User: The target is an ATPase with chaperone activity from Betaproteobacteria, or possibly one domain of it: MSHDEDLHRDSQVMVPPSFVALYLRPGSSKPTDTRAHIAQRHELCEDMAQMLSEQAATQRAVLSVTEHDVLLRVGRGLLASINVFSPAEARWVLRRLAELLDWPPLPDEALAEEGGAPPA

The starting nanobody is: QVQLVESGGGSVQAGGSLRLSCAASGNTSRAYAMGWFRQGPGKEREGVASIFKVLGNTYYTDSVKGRFTISQDNAKNTIYLQMNSLKPEDTAMYFCAGGRLRGRDYLSPEEYAYWGRGTQVTVSS

This is the structural model for those sequences.
């Protein structure tokens, strides 16, 4: 007689599939980290995207730059926070930001993969 | 979770300058907005200057615009407050604060979850 401990987990209703995918190996539906940790990381990333949406729109208007230029600046800032976001999380935040603003997303290759370099 | 340590306070005559530092440690992911607040004797804590670290946007209360400058060094997880042209009314305990701001008032103390112990700034006339 088994009790379905796995079926008691419904807490990921608030974590979108796109974020859960950051914690899946190719071809697997089983996350590489705990549910609680994935949810905590998602909260951080969503909060960051929400905070950035107003500020990115303001930066675009004040600096008279393109949406693409703002997203590049945000991406560089996120990657400069090497102790906070993984490169995958930074890309997720950036795509979420573009979605919130209804801006064309950056292609993944537009950001440097090396992260952590101090800005000039 | 986030520890904030201020330094650089002291006594100076009116017209002088001081530079405050605030080093952040611990889970700094929870302090993407940081700022300086001050509390004079018998007064409520008020916002002085704040910075949103990812984009570098800065905000100042009107009484310090043109005299104070907030800046950051992300490699050191540190923010600074350069205070020039100091006046006796700038005398206060200065606190560093950090948070993830859910509202729009970047100078409201209620928006910040993490606080340092403060550093005293005294400006004599």
């Amino acid at each position: 007689m088994s009790h379905d401990e796995d079926l008691h987990r419904d807490s990921q209703v608030m974590v979108p599939p796109s974020f859960v995918a950051l914690y899946l190996r190719p071809g697997s539906s089983k996350p590489t980290d705990t549910r609680a940790h994935i949810a905590q990381r998602h909260e951080l990333c969503e909060d960051m995207a929400q905070m950035l949406s107003e500020q990115a729109a303001t930066q675009r208007a004040v600096l008279s730059v393109t949406e693409h230029d703002v997203l590049l600046r945000v991406g560089r800032g996120l990657l400069a926070s090497i102790n906070v976001f993984s490169p995958a999380e930074a890309r997720w935040v950036l795509r979420r930001l573009a979605e919130l603003l209804d801006w064309p997303p950056l292609p993944d290759e537009a950001l440097a993969e090396e992260g952590g370099a101090p800005p000039a | 979770q986030v520890q904030l340590v201020e330094s650089g306070g002291g006594s100076v005559q009116a017209g002088g300058s001081l530079r405050l530092s605030c080093a952040a440690s611990g889970n700094t992911s929870r302090a993407y907005a940081m700022g300086w607040f001050r509390q004079g004797p018998g007064k409520e804590r008020e916002g002085v200057a704040s910075i949103f670290k990812v984009l570098g946007n800065t905000y100042y209360t009107d009484s310090v615009k043109g005299r104070f400058t907030i800046s950051q060094d992300n490699a050191k997880n540190t923010i600074y407050l350069q205070m020039n042209s100091l006046k006796p009314e700038d005398t206060a305990m200065y606190f560093c604060a950090g948070g993830r701001l859910r509202g729009r008032d970047y100078l409201s103390p209620e928006e910040y979850a993490y606080w340092g112990r403060g550093t005293q700034v005294t400006v004599s006339s």

Where do they meet?

Model: On a mostly helical site. With each chain numbered sequentially, the nanobody's CDR1 and CDR2 loops cover a hydrophobic patch around target Met48, Met51 and Leu52, while CDR3 reaches target Glu43, Asp47 and Gln55. The structures, and every verdict on whether binding rises, falls or holds, are computed rather than measured.

User: What does mutating the nanobody's Asn57 to Tyr do?

Model: The mutant scores below the starting design, which remains the baseline. Asn57 in CDR2 hydrogen-bonds to target Gln55. A bulky ring may disrupt that bond, but the mutant cannot be placed reliably.

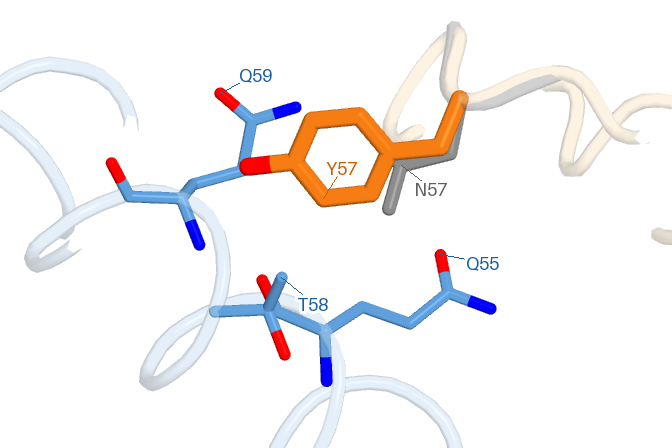
Asn57 to Tyr overlaid on the earlier pose, with the old side chain gray, the new one orange, and target Gln55, Thr58 and Gln59 blue. The close-ups each come from a single predicted structure, whose polar contacts are dashed; a bond that most other predictions lack is treated as absent in the text.

User: Leu55 to Tyr with Tyr106 to Phe?

Model: Predicted binding is weaker. Leu55 in CDR2 rests against target Leu52, Gln55 and Val74, while Tyr106 in CDR3 hydrogen-bonds to target Gln55. Added bulk or the missing hydroxyl could be responsible; the new pose is uncertain.

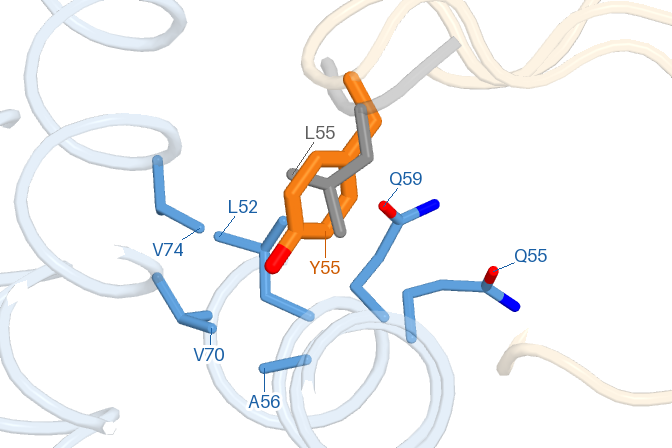
Leu55 to Tyr near target Leu52, Gln55 and Val74.

User: Arg102 to Lys?

Model: This scores above the baseline and replaces it. The CDR3 arginine forms salt bridges with target Glu43 and Asp47, whereas lysine only grazes target Met51. Binder Ser29 leaves target Val84, but binder Arg30 now meets target Leu44 and pairs with Asp47, so the benefit may be indirect.

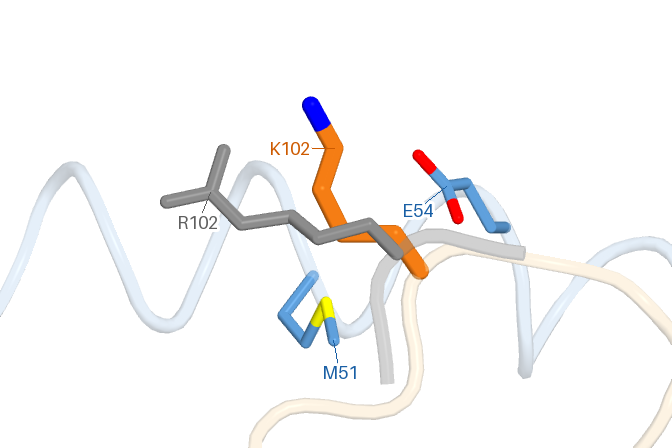
Arg102 to Lys in the new pose, beside target Met51 and Glu54.

User: Phe52 to Asn?

Model: It scores far below the baseline. This CDR2 ring lies against target Met51, Leu52 and Gln55. No dependable pose emerges, but a small amide probably cannot replace that nonpolar surface.

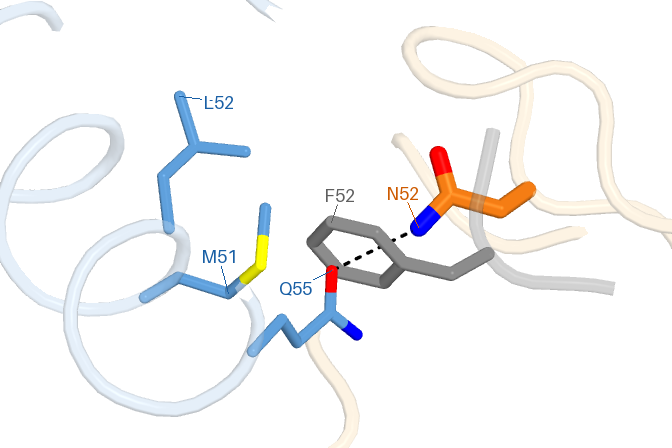
Phe52 to Asn beside target Met51, Leu52 and Gln55.

User: How about Val54 to Thr?

Model: The mutant is predicted to bind much more weakly. Val54 in CDR2 nestles among target Met48, Leu52, Gly77 and Leu78. Threonine has a similar shape, so burying its hydroxyl is the likely cost, though its placement is unresolved.

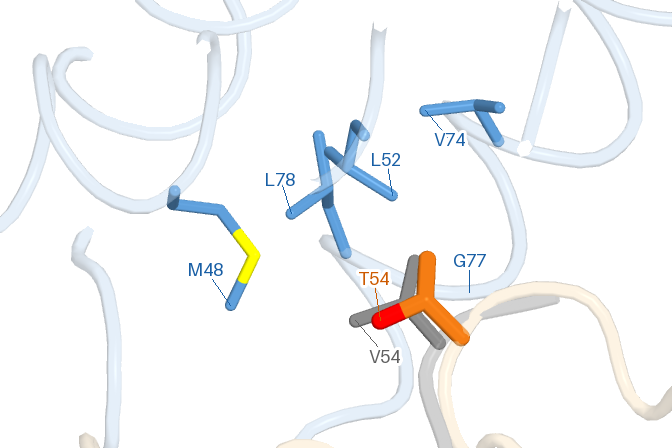
Val54 to Thr among target Met48, Leu52, Gly77 and Leu78.

User: And Phe52 to Tyr?

Model: That scores far below the baseline, with no trustworthy pose. Tyrosine keeps the ring, which suggests that the spot beside target Met51, Leu52 and Gln55 accommodates an extra hydroxyl poorly.

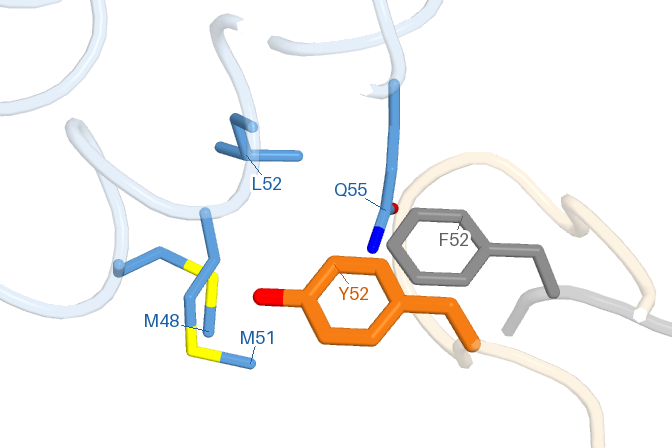
Phe52 to Tyr near target Met48, Met51, Leu52 and Gln55.

User: Arg30 to Lys together with Leu55 to Tyr?

Model: Much weaker binding is predicted. The pair alters both the CDR1 salt bridge to target Asp47 and the leucine against target Leu52 and Val74, and the resulting geometry is unclear. Both mutants carrying Tyr55 fall short, but neither isolates it.

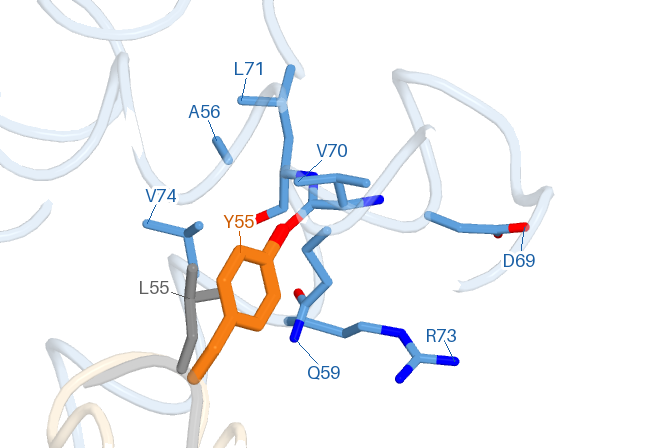
Leu55 to Tyr overlaid on the earlier pose, near target Gln59, Arg73 and Val74.

User: Tyr32 to Phe?

Model: It is predicted to bind more tightly and becomes the baseline. This CDR1 ring gives up its hydrogen bond to target Asp47, stays against Asp47, Met48 and Met51, and adds Leu44. That largely nonpolar patch plausibly suits phenylalanine. Elsewhere, binder Arg30 disengages, while the backbone of binder Leu55 gains a hydrogen bond to target Gln59.

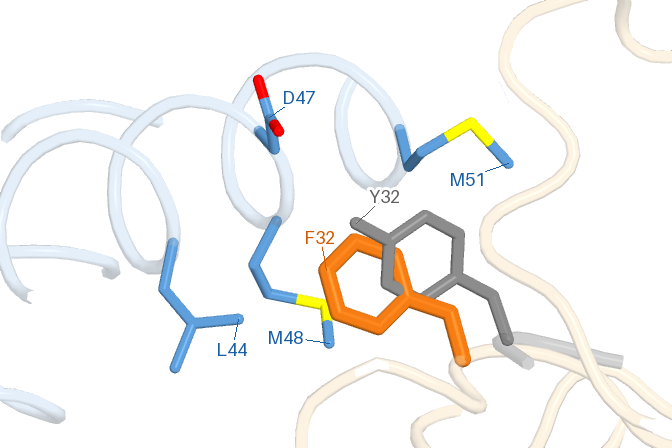
Tyr32 to Phe beside target Leu44, Asp47, Met48 and Met51.

User: What about Phe32 to Arg?

Model: This mutant scores far below the baseline and has no reliable pose. Although target Asp47 is close, a charge probably fits badly where the ring meets target Leu44, Met48 and Met51.

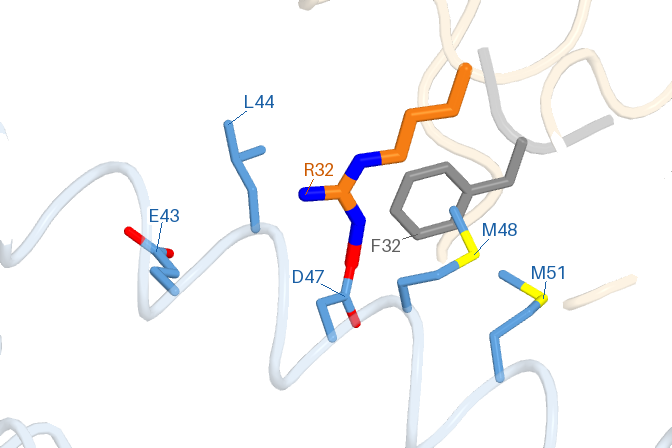
Phe32 to Arg near target Leu44, Asp47, Met48 and Met51.

User: Phe32 to Met with Leu55 to Glu?

Model: Predicted binding is far weaker. A flexible chain replaces the ring, and a charge replaces the leucine beside target Leu52 and Val74. Either could hurt, and the new contacts cannot be established.

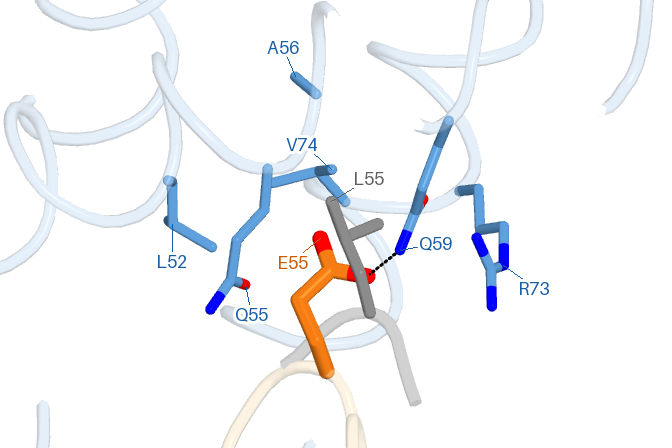
Leu55 to Glu near target Leu52, Gln59, Arg73 and Val74.

User: Val54 to Tyr with Leu101 to Ile?

Model: The pair scores far below the baseline. Tyr54 keeps target Met48 and Leu78 but trades Leu52, Val74 and Gly77 for Ser81 and Phe85, and the backbone bond to target Gln59 disappears. CDR3 residue 101 only brushes target Met51 either way, so an oversized Tyr54 is the likelier, though unproven, cause.

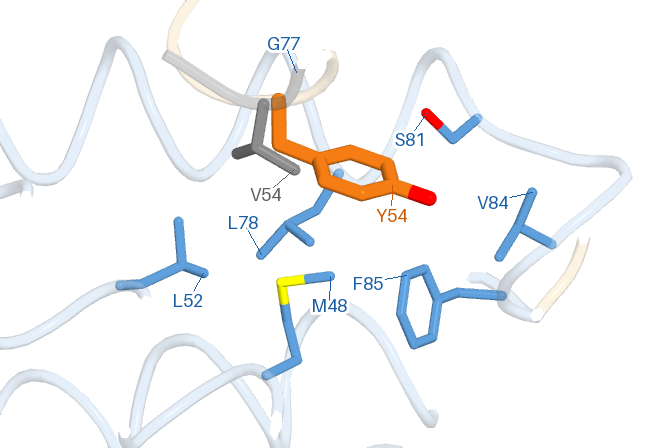
Val54 to Tyr among target Met48, Leu78, Ser81 and Phe85.

User: Lys102 to Arg with Arg104 to Ser?

Model: They are predicted to bind much more weakly. Either residue at binder position 102 pairs with target Asp47 here. Arg104 in CDR3, however, bonds to the backbone of target Gln50, touches Met51 and forms a salt bridge with Glu54, which serine scarcely reaches. That loss may contribute, as may undoing the earlier lysine mutation.

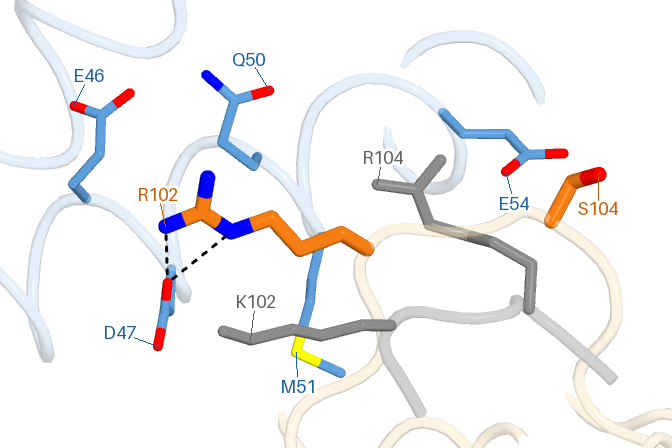
Arg104 to Ser and Lys102 to Arg near target Asp47, Gln50 and Glu54.

User: Arg104 to Leu alone?

Model: It scores far below the baseline. Leucine touches target Glu54 but cannot form the salt bridge or the bond to target Gln50, suggesting that those polar contacts matter in this baseline.

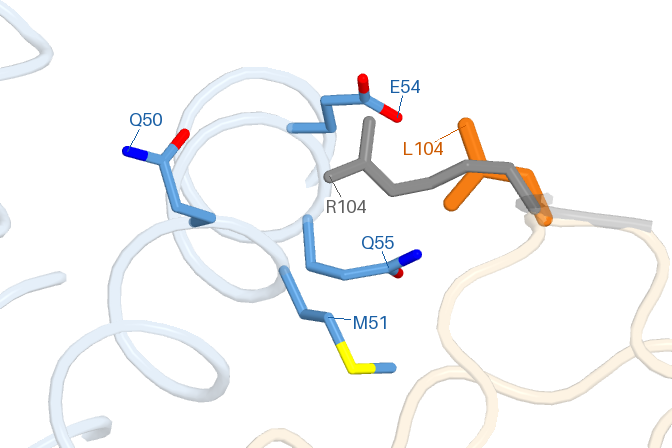
Arg104 to Leu beside target Gln50, Met51 and Glu54.

User: Arg100 to Ser with Leu101 to Pro?

Model: Tighter binding is predicted, and both CDR3 mutations carry forward. Each new residue only skims target Met51. The salt bridge from binder Arg100 to target Asp47 goes, while binder Arg30 regains its own. Proline may stiffen the loop, but binder Arg104 loses its hold, so the contacts do not readily explain the gain.

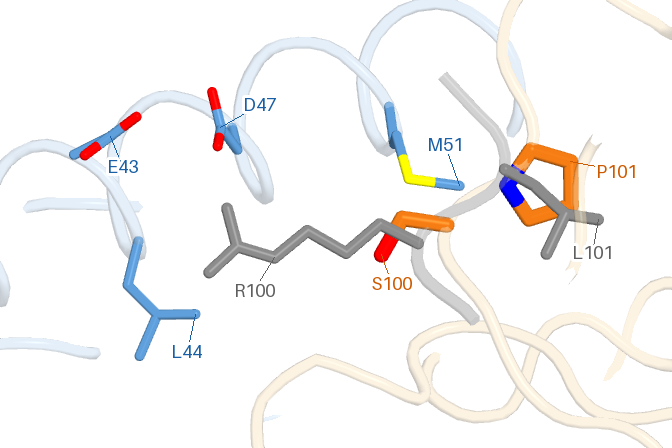
Arg100 to Ser and Leu101 to Pro near target Leu44, Asp47 and Met51.

User: Gly56 to Thr with Tyr106 to Asn?

Model: This scores below the baseline. Tyr106 lies against target Met51 and hydrogen-bonds to Gln55, which asparagine hardly reaches. CDR2 residue 56 makes no lasting contact either way, though replacing glycine could also strain that loop.

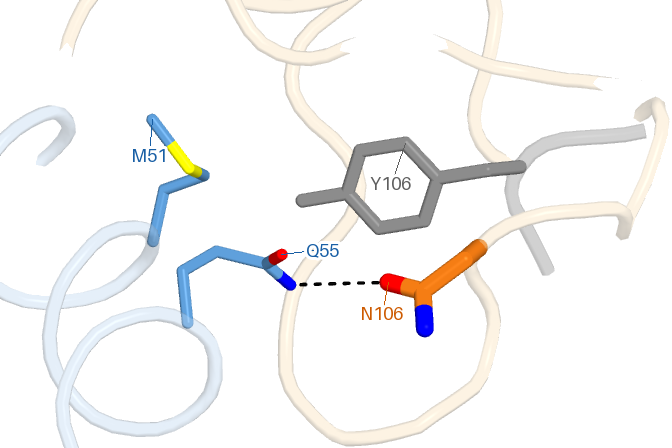
Tyr106 to Asn beside target Met51 and Gln55.

User: Ala31 to Ile with Leu55 to Thr?

Model: The mutant scores above the baseline and takes its place. Thr55 sheds leucine's contacts with target Leu52 and Val74 but hydrogen-bonds to Gln55 and keeps the backbone bond to Gln59, while binder Lys102 and Arg104 re-engage. A small polar residue may suit these glutamines. CDR1 residue 31 has no steady contact before or after, yet could contribute indirectly.

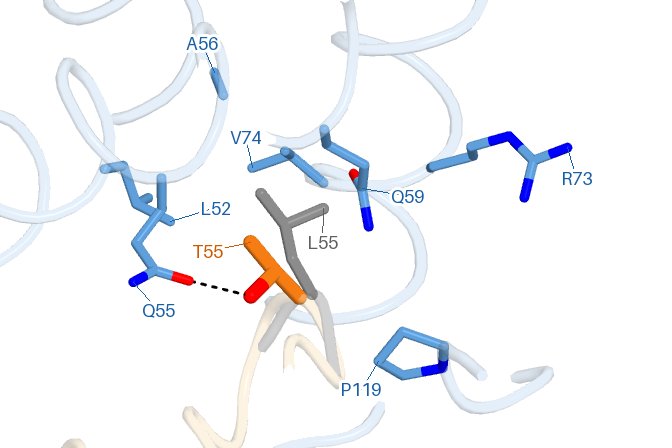
Leu55 to Thr near target Leu52, Gln55, Gln59 and Val74.

User: Which design is best overall?

Model: That baseline, which scores far above the start: QVQLVESGGGSVQAGGSLRLSCAASGNTSRIFAMGWFRQGPGKEREGVASIFKVTGNTYYTDSVKGRFTISQDNAKNTIYLQMNSLKPEDTAMYFCAGGSPKGRDYLSPEEYAYWGRGTQVTVSS

It carries Ala31 to Ile, Tyr32 to Phe, Leu55 to Thr, Arg100 to Ser, Leu101 to Pro and Arg102 to Lys, and its interface is confidently predicted.

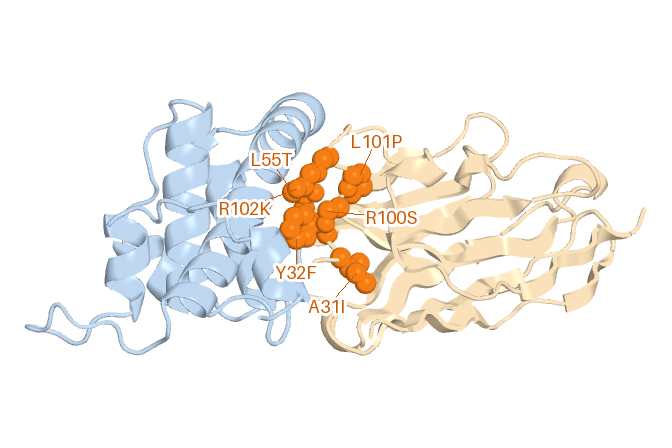
The final complex, with the target pale blue, the binder pale orange and the mutated side chains as orange spheres.

User: What does this target want from a binder?

Model: The predictions favor a nonpolar core: binder Phe32 and Phe52 over target Met48 and Met51, and a compact Val54 against target Leu52, Gly77 and Leu78.

Around it they favor polar partners. Binder Arg30 and Lys102 supply positive charge for target Asp47, and the long Arg104 reaches target Gln50 and Glu54. Binder Thr55, Asn57, Tyr59 and Tyr106 hydrogen-bond to target Gln55.

On the binder, they argue against hydroxyls at 32, 52 and 54, arginine at 32, asparagine at 52, tyrosine at 57 and leucine at 104. Tyrosine at 54 or 55, glutamate at 55 and replacing Tyr106 also look unfavorable, though that evidence comes only from paired mutations.